# Swapping residues in an antibody against a Streptomyces DUF6197 protein

The target, a DUF6197 family protein from Streptomyces: MPGTADILRTAAHHINAAGLNTGNQFIDPTTRSIDISAAIYVAAEVTCPNEFHTDELTSLEIIAASAPAMTAIRALSDSLDTGPCFTVIAPGHEVPDYIEHVSNWSATTPVFGDRPPNAAEVIGALLRAANLADTTSAVPQQRAA

The starting antibody Fv, with its heavy and light variable domains: VH: QVQLQESGPGLVKPSETLSLTCTVSGFSIGSYYYHWVRQAPGKGLEWLGVIDSGGTPYYNTPFTSRLTISVDTSKNQFSLKLSSVTAADTAVYYCARTGYTPIAHWGQGTLVTVSS VL: EIVLTQSPDFQSVTPKEKVTITCRASQSESYPMHWYQQKPDQSPKLLIKHASKLISGIPSRFSGSGSGTDFTLTINSLEAEDAATYYCQQVTPESDTFGQGTKLEIK

Co-folded model of the target and the binder:
Amino acid sequence: MPGTADILRTAAHHINAAGLNTGNQFIDPTTRSIDISAAIYVAAEVTCPNEFHTDELTSLEIIAASAPAMTAIRALSDSLDTGPCFTVIAPGHEVPDYIEHVSNWSATTPVFGDRPPNAAEVIGALLRAANLADTTSAVPQQRAA
Amino acid sequence: QVQLQESGPGLVKPSETLSLTCTVSGFSIGSYYYHWVRQAPGKGLEWLGVIDSGGTPYYNTPFTSRLTISVDTSKNQFSLKLSSVTAADTAVYYCARTGYTPIAHWGQGTLVTVSS
Amino acid sequence: EIVLTQSPDFQSVTPKEKVTITCRASQSESYPMHWYQQKPDQSPKLLIKHASKLISGIPSRFSGSGSGTDFTLTINSLEAEDAATYYCQQVTPESDTFGQGTKLEIK
């Protein structure tokens, strides 16, 4: 059972091998390049659903149903300089949209930049998030007791 | 592939209860949120309510006294009952599903006419 | 509680023209806005989520923008198959609301 850091490192390897996809379909049906959230899912579940290149909306639901994938996606999301928007799934059920956050980050020009991140920068972000998951916990606030 | 299919009587008498069932195939029903949305002839979409995976419903305010949504996970079905119907309740009724996405999986819709 | 008001209610359009549909929320909230297309005798189809994210398989002539109370759906070279009714939707902690719809017809 892979830990969050291992999942993030394996996802970086998947992107390096397949190329980064920033389109709406999680795996590009022509180039076979892979979205960051899909790469994390494949690393976490050790399977690549056919829906990733045929059905965007079902793919989102498949990724969201994987607890280990979502833990790793949240870890990456928490390490970025921006934060997720919240989505309301139903009245009374508001959740942060971690999948949208990381996918939008990889596809969008930052406020103080001139282009979206390239594949190397995305891989770097995954590896930094993995290092944080291995070595960093919240610093205790109890400096006294 | 996710499919949703509405079923139930197409004709209901005024003052009686409208009862519909949505059958879900392709996925287990207990993992998602299930909605009823209706559309009166020539009119827009009207959200009626939702039931979560644990069986807890949430209703649109005008319907809270008349509407019951329930789930039967053993049959992979969820249901709608709308009591005390009038001609104003004549509509196409859609069942629909959300998970982490907006409503993207809709049934085909079934017309229910309220008439004596 | 939230009312979504679309404009126009109806528009007759010529192919290849740019079409803009607006959706105004009665309150300024940070909740997502979604757009749907409904053709006659069909279920609604999700086009755009979160104001501006185009769903895979939807033609690139569709785009969305906006924040706060004012949102737009744009069709940047209308095709005959785009004749349909368009709805905006917003889900809040208290409600799930659709706009009244905008019907587009081809001249």
């Amino acid at each position: 059972m892979p830990g969050t850091a291992d999942i993030l490192r394996t996802a970086a390897h998947h992107i390096n091998a397949a190329g980064l996809n920033t389109g709406n379909q999680f795996i590009d049906p022509t180039t076979r390049s892979i979205d960051i959230s899909a790469a994390i899912y494949v690393a976490a579940e050790v399977t690549c659903p056919n829906e990733f290149h045929t059905d965007e909306l079902t793919s989102l639901e498949i990724i969201a149903a994987s607890a280990p994938a979502m833990t790793a996606i949240r870890a990456l999301s928490d390490s970025l300089d921006t934060g997720p928007c919240f989505t309301v799934i139903a009245p009374g059920h508001e959740v942060p949209d971690y999948i949208e956050h990381v996918s939008n980050w990889s596809a969008t020009t930052p406020v103080f930049g001139d282009r979206p991140p390239n594949a190397a920068e995305v891989i770097g972000a995954l590896l930094r998030a993995a290092n944080l998951a291995d070595t960093t916990s919240a610093v205790p606030q109890q400096r006294a007791a | 592939q996710v499919q949703l299919q509405e079923s139930g009587p197409g004709l209901v008498k005024p003052s009686e209860t409208l009862s519909l069932t949505c059958t879900v195939s392709g996925f287990s029903i207990g993992s998602y949120y299930y909605h009823w949305v209706r559309q009166a002839p020539g009119k827009g979409l009207e959200w009626l309510g939702v039931i979560d995976s644990g069986g807890t419903p949430y209703y649109n305010t005008p319907f809270t006294s008349r509407l019951t949504i329930s789930v039967d996970t053993s049959k992979n079905q969820f249901s709608l009952k709308l009591s005390s119907v009038t001609a104003a309740d004549t509509a196409v009724y859609y069942c629909a599903r959300t998970g982490y996405t907006p409503i993207a999986h809709w049934g085909q819709g079934t017309l229910v006419t309220v008439s004596s | 509680e939230i009312v979504l008001t679309q404009s126009p209610d109806f528009q007759s359009v010529t192919p290849k023209e740019k079409v803009t549909i607006t959706c105004r929320a009665s309150q300024s909230e940070s909740y997502p806005m979604h757009w749907y297309q409904q053709k006659p005798d069909q279920s609604p189809k999700l086009l755009i989520k979160h104001a501006s994210k185009l769903i895979s398989g939807i033609p690139s002539r569709f785009s969305g923008s906006g924040s706060g109370t004012d949102f737009t759906l744009t069709i940047n070279s209308l095709e005959a198959e785009d004749a349909a009714t368009y709805y905006c939707q917003q889900v809040t902690p208290e409600s799930d609301t659709f706009g009244q719809g905008t019907k587009l017809e081809i001249k």

The site has a helical face, carrying target Glu56, Leu57, Leu60 and Glu61, and a hairpin running from target Phe86 to Pro96, with Pro91 and Gly92 at its turn. At the start, CDR-H3 lies against the helix, where heavy Arg97 forms a salt bridge with target Glu61, while both antibody chains surround the hairpin.

All structures and binding effects here are computed by a structure prediction model, not measured in a laboratory. Numbering is sequential along each chain.

## Design 1: heavy p.Tyr33Val and p.Tyr58Gly

With heavy p.Tyr33Val in CDR-H1 and p.Tyr58Gly in CDR-H2, computed binding stays about level, and the start remains the running best. Heavy Tyr33 covers target Ile89, Ala90 and His93, whereas valine reaches only His93. Glycine gives up the contact with target Pro91. A new hydrogen bond from heavy Asp52 to target His93 may offset some of the loss.

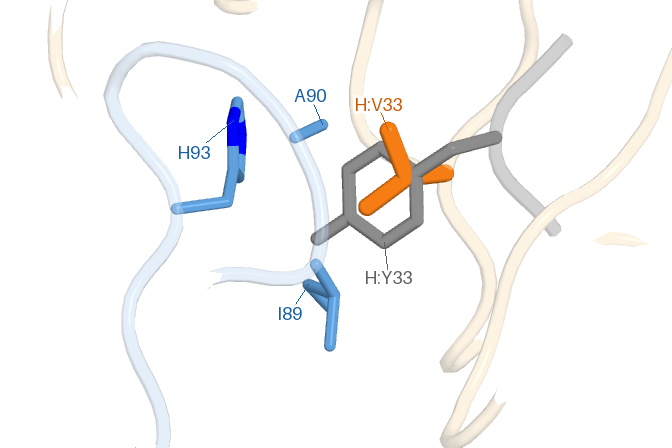
Heavy p.Tyr33Val, with the old side chain gray, the new one orange, and target Ile89, Ala90 and His93 blue. These views use one predicted model apiece and draw its polar contacts as dashes; some don't hold up in repeat predictions, and the text doesn't count them.

## Design 2: heavy p.Thr98Trp, light p.Tyr31Leu

Pairing heavy p.Thr98Trp in CDR-H3 with light p.Tyr31Leu in CDR-L1 sends computed binding down. In the running best, heavy Thr98 hydrogen-bonds to the backbone of target Ile89, and light Tyr31 rests against target Val88. The new complex cannot be modelled reliably, so crowding by the bulky tryptophan is only a possibility.

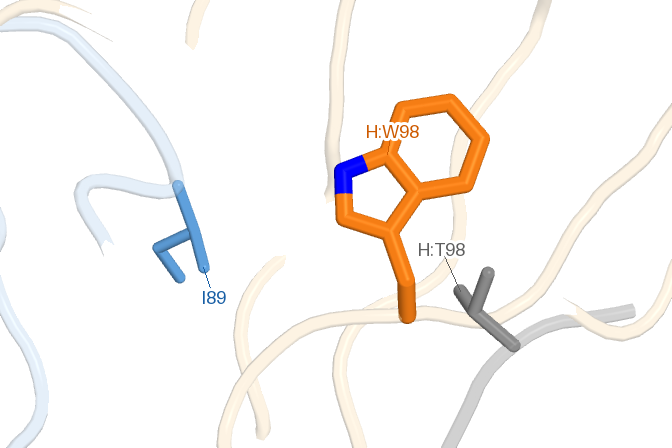
Heavy p.Thr98Trp beside target Ile89.

## Design 3: heavy p.Thr101Trp, light p.Tyr31Leu and p.Ser56Asn

Heavy p.Thr101Trp in CDR-H3, light p.Tyr31Leu, and light p.Ser56Asn in CDR-L2 are expected to make a weaker binder. Heavy Thr101 originally touches target Leu57 and Leu60 and hydrogen-bonds to Glu61, while light Ser56 bonds to target Gln25 and Glu56. Every swap alters an existing contact, but the resulting placement is too uncertain to single one out.

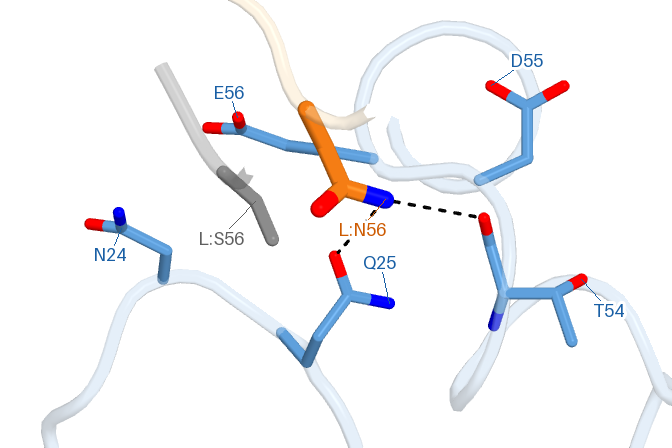
Light p.Ser56Asn with target Asn24, Gln25, Thr54, Asp55 and Glu56.

## Design 4: heavy p.Gly99Lys, light p.Pro32Asn

After heavy p.Gly99Lys in CDR-H3 and light p.Pro32Asn in CDR-L1, computed binding goes down. The glycine only grazes target Glu61 and Ile89, as the proline does target Thr87. A long, charged lysine may not fit where there was no side chain, though no dependable structure emerges to confirm it.

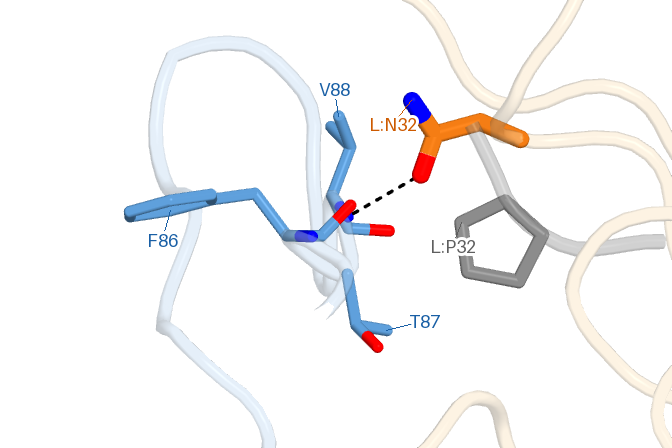
Light p.Pro32Asn near target Phe86, Thr87 and Val88.

## Design 5: light p.Tyr31Ile and p.Asp96Arg

Carrying light p.Tyr31Ile and, in CDR-L3, p.Asp96Arg, this design is expected to be a weaker binder. The original residues meet target Val88 and Pro91, respectively, and the new contacts are unresolved. Losing the aromatic ring could matter, as could putting a large cation beside the nonpolar turn.

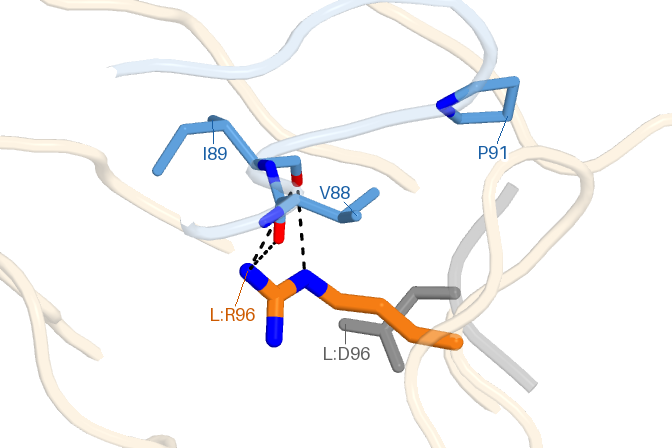
Light p.Asp96Arg with target Val88, Ile89 and Pro91.

## Design 6: heavy p.Tyr100Arg, light p.Tyr31Leu and p.His50Tyr

Heavy p.Tyr100Arg in CDR-H3 joins light p.Tyr31Leu and the CDR-L2 swap p.His50Tyr, and computed binding drops. Heavy Tyr100 sits against target Ala64 and Ile99, a nonpolar patch that plausibly suits a ring better than a charge. Light His50 only skims target Thr87 and Asp97. Where the replacements would settle is unclear.

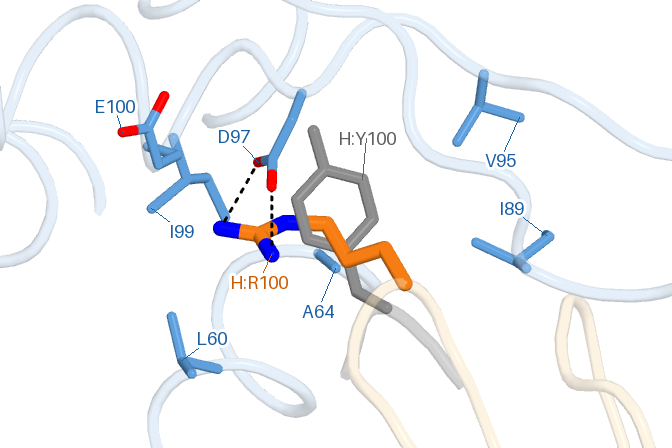
Heavy p.Tyr100Arg among target residues including Ala64, Asp97 and Ile99.

## Design 7: heavy p.His105Gly, light p.Val91Asp and p.Thr92Val

Combining heavy p.His105Gly in CDR-H3 with light p.Val91Asp and p.Thr92Val in CDR-L3 lowers computed binding. Light Val91 nestles against target Val88 and Ala90, while the other replaced residues make only glancing contact. Burying a carboxylate on that hydrophobic surface is probably costly, although the model finds no trustworthy arrangement. The start is still the running best.

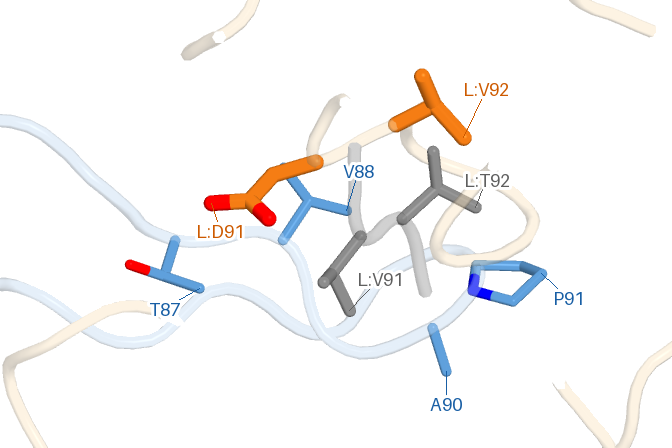
Light p.Val91Asp and p.Thr92Val with target Thr87, Val88, Ala90 and Pro91.

## Design 8: heavy p.Gly99Ala, light p.Asp96Leu

With heavy p.Gly99Ala and light p.Asp96Leu, computed binding goes up, and both swaps enter the running best. Alanine, like glycine, only brushes target Glu61 and Ile89. Leucine keeps the aspartate's contact with target Pro91, and heavy Thr98 loses its hydrogen bond to target Ile89.

These contacts do not explain the gain. Leucine may be a better partner for proline's nonpolar ring, or alanine may stiffen CDR-H3.

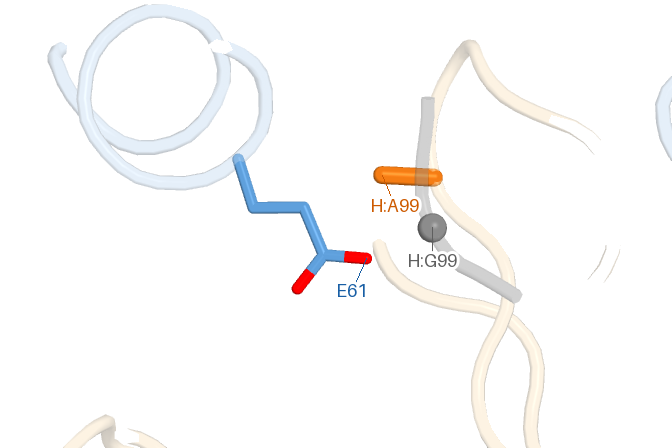
Heavy p.Gly99Ala beside target Glu61.

## Design 9: heavy p.Thr101Tyr and p.His105Val

The CDR-H3 swaps heavy p.Thr101Tyr and p.His105Val are expected to give a weaker binder. In the running best, heavy Thr101 touches target Leu60, and heavy His105 now lies against target Thr58 and hydrogen-bonds to Glu61. Valine cannot supply that bond and tyrosine may be too large, but the modelled complex is too uncertain to tell.

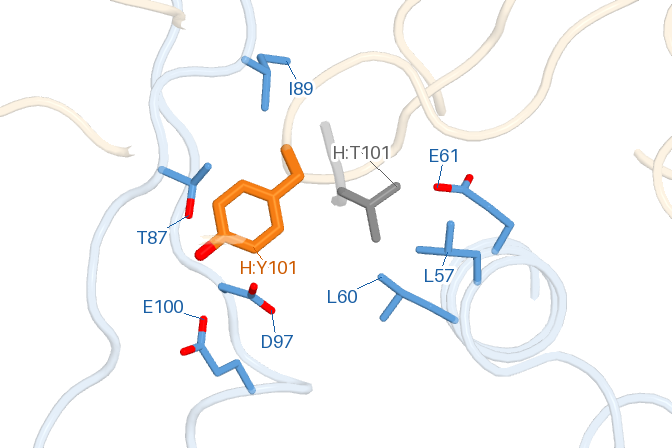
Heavy p.Thr101Tyr with target residues including Leu57, Leu60 and Glu61.

## Design 10: heavy p.Asp52Phe, light p.Pro32Asn

Heavy p.Asp52Phe in CDR-H2 comes with light p.Pro32Asn, and computed binding goes up sharply, making this the running best. Where proline had no lasting contact, light Asn32 hydrogen-bonds to the backbone of target Phe86 and Val88 and fits against Thr87 and Val88. Its neighbor, light Tyr31, gains contacts with target Cys85, Phe86 and Thr87. Heavy Asp52 had grazed target His93, and phenylalanine finds no consistent partner.

An amide can both donate and accept hydrogen bonds, which suits an exposed strand edge. That makes asparagine the likelier contributor, but it is not tested alone, and it did not yield a gain alongside heavy Lys99 in design 4.

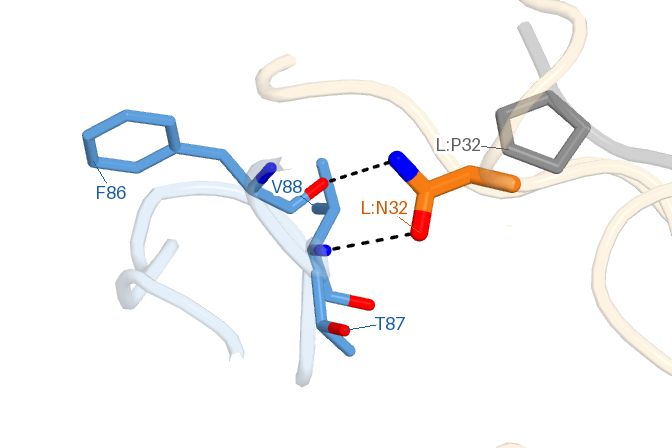
Light p.Pro32Asn alongside target Phe86, Thr87 and Val88.

## Design 11: light p.Ser56His and p.Pro93Asn

With light p.Ser56His and the CDR-L3 swap p.Pro93Asn, the antibody is expected to be a much weaker binder. Histidine, like serine, bonds to target Gln25 and Glu56. Asparagine, however, loses proline's backbone hydrogen bond with target Gly92 and merely skims Pro91. Heavy-chain contacts with target Leu60 and His93 also slip, despite new bonds elsewhere, suggesting a wider shift in fit.

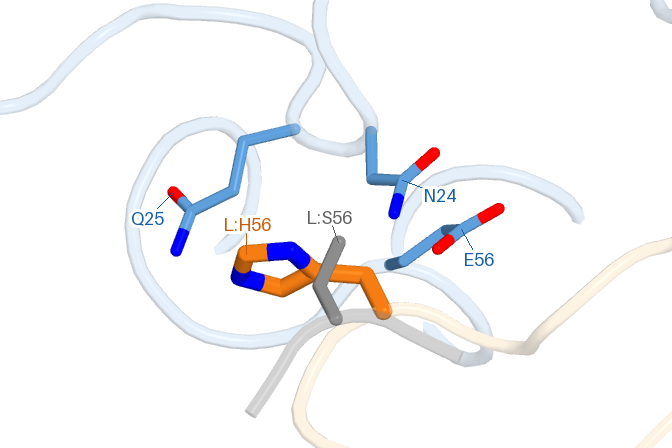
Light p.Ser56His with target Asn24, Gln25 and Glu56.

## Design 12: light p.Ser52Thr and p.Pro93Leu

Light p.Ser52Thr in CDR-L2 and light p.Pro93Leu leave computed binding essentially unchanged, so neither is kept. Light position 52 has no stable target contact with either residue. Leucine preserves the backbone bond with target Gly92 and adds contact with Gly92 and Glu94, so that bond does not require proline.

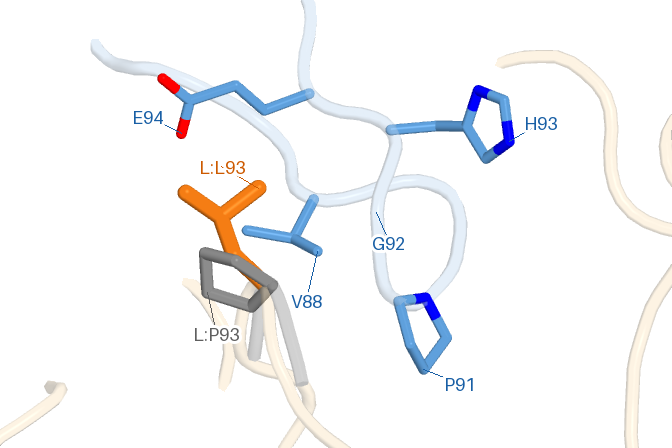
Light p.Pro93Leu near target Val88 and Pro91 through Glu94.

## Design 13: heavy p.Thr98Asn and p.Thr101His, light p.Pro93Leu

Together, heavy p.Thr98Asn, heavy p.Thr101His and light p.Pro93Leu are expected to make a stronger binder, and all join the running best. Heavy Asn98 restores the hydrogen bond to the backbone of target Ile89. Heavy His101 trades threonine's contact with target Leu60 for Leu57 and Glu61, hydrogen-bonding to the glutamate as heavy His105 stops doing so. Light Leu93 keeps its backbone bond and spreads over target Gly92, His93 and Glu94.

Since leucine brought no evident gain in design 12, the heavy swaps probably matter more, though their shares cannot be separated.

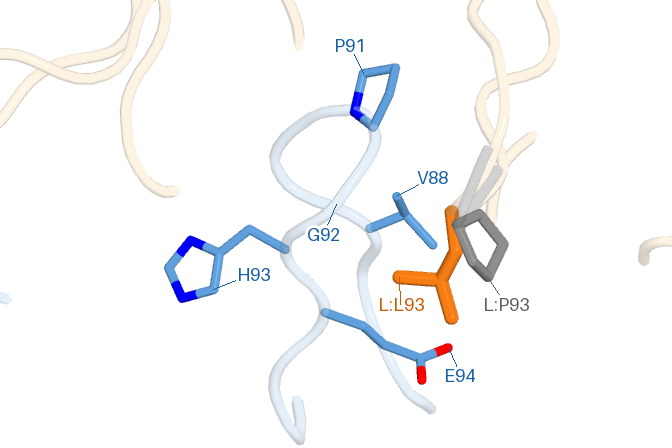
Light p.Pro93Leu with target Val88, Pro91, Gly92, His93 and Glu94.

## Design 14: light p.Tyr31Lys and p.Val91Ile

Following light p.Tyr31Lys and p.Val91Ile, computed binding goes down. Light Tyr31 spans target Cys85 to Thr87 and hydrogen-bonds to Asp97, but lysine holds none of these contacts. Light Asn32 also loses its bonds to the strand. Isoleucine retains valine's partners and adds target Ile89, so the loosened CDR-L1 looks like the more probable cause.

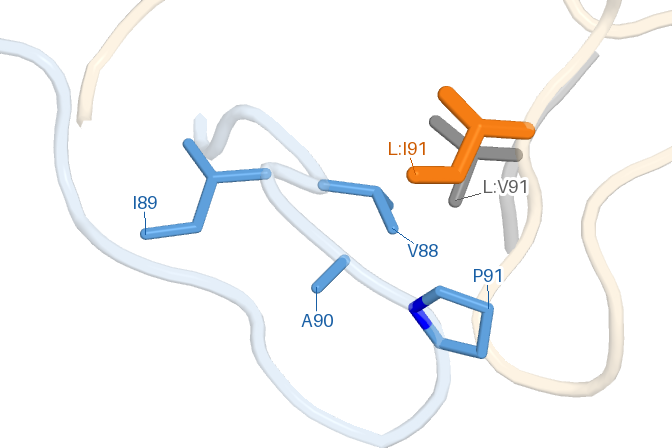
Light p.Val91Ile beside target Val88, Ile89, Ala90 and Pro91.

## Design 15: heavy p.His101Gln, light p.Ser95Gly

Heavy p.His101Gln and light p.Ser95Gly, in CDR-L3, take computed binding down steeply. Glutamine touches target Leu57 and Leu60 but lacks histidine's bond to Glu61. Glycine, like serine, hardly meets target Pro91, yet light Leu96 loses that proline and heavy Tyr32 loses target Glu61. Both the missing bond and a more flexible CDR-L3 could contribute.

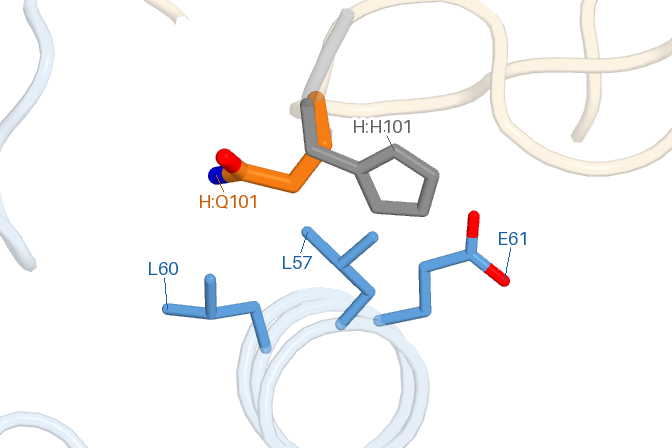
Heavy p.His101Gln with target Leu57, Leu60 and Glu61.

## Design 16: heavy p.Ile29Val, p.Tyr33Phe and p.His101Arg

With heavy p.Ile29Val and p.Tyr33Phe in CDR-H1, plus heavy p.His101Arg, the design is expected to be a far weaker binder. Heavy position 29 makes no regular target contact either way. Phenylalanine keeps tyrosine's ring contacts but, lacking the hydroxyl, drops the hydrogen bond to target His93. Arginine might seem a natural partner for target Glu61, yet it touches only Leu60. Either lost bond may matter.

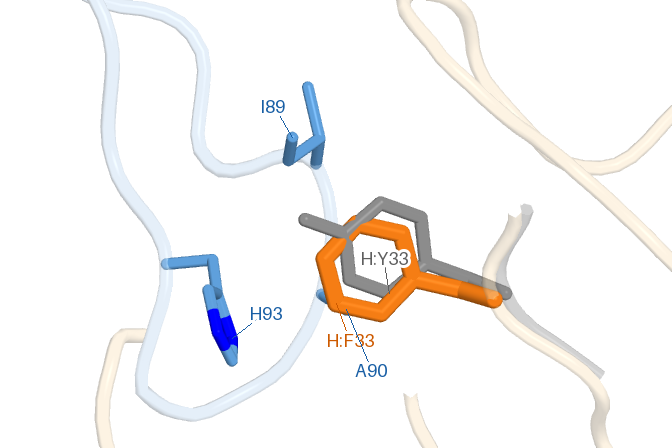
Heavy p.Tyr33Phe near target Ile89, Ala90 and His93.

## The final design

Design 13 is the overall best and is expected to be a much stronger binder than the start. It carries heavy p.Asp52Phe, p.Thr98Asn, p.Gly99Ala and p.Thr101His, with light p.Pro32Asn, p.Pro93Leu and p.Asp96Leu.

Its sequence: VH: QVQLQESGPGLVKPSETLSLTCTVSGFSIGSYYYHWVRQAPGKGLEWLGVIFSGGTPYYNTPFTSRLTISVDTSKNQFSLKLSSVTAADTAVYYCARNAYHPIAHWGQGTLVTVSS VL: EIVLTQSPDFQSVTPKEKVTITCRASQSESYNMHWYQQKPDQSPKLLIKHASKLISGIPSRFSGSGSGTDFTLTINSLEAEDAATYYCQQVTLESLTFGQGTKLEIK

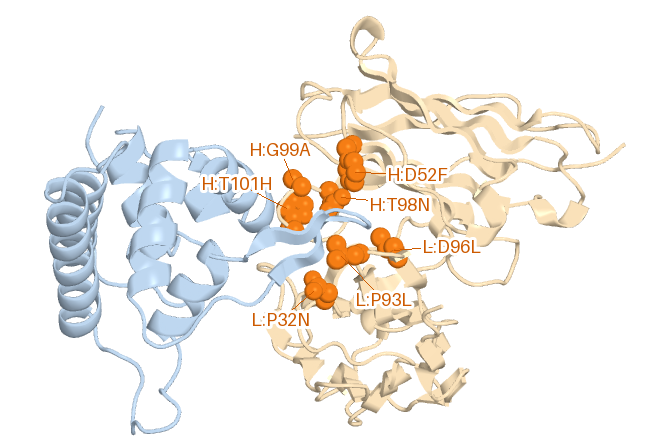
The whole final complex, with the target pale blue, the binder pale orange and the changed side chains as orange spheres.

## What this target wants from a binder

Along the hairpin, the predictions favor short amides that bond to exposed backbone, at light 32 and heavy 98, together with tyrosines at light 31 and heavy 33. Around the turn they favor nonpolar side chains: light Val91, light Leu96, and leucine or proline at light 93.

On the helical face, they favor heavy Arg97 and His101 as partners for target Glu61, with heavy Tyr100 reaching from target Ala64 to Asp97. The confidently modelled final interface also pairs light Lys49 and Lys53 with target Glu56 and Glu100, respectively, though no swap tests these salt bridges.

The predictions disfavor designs that replace light Tyr31, add charge at light 91 or heavy 99 and 100, or put tryptophan, tyrosine, glutamine or arginine at heavy 101. Because swaps always come in groups, each of these preferences remains an inference.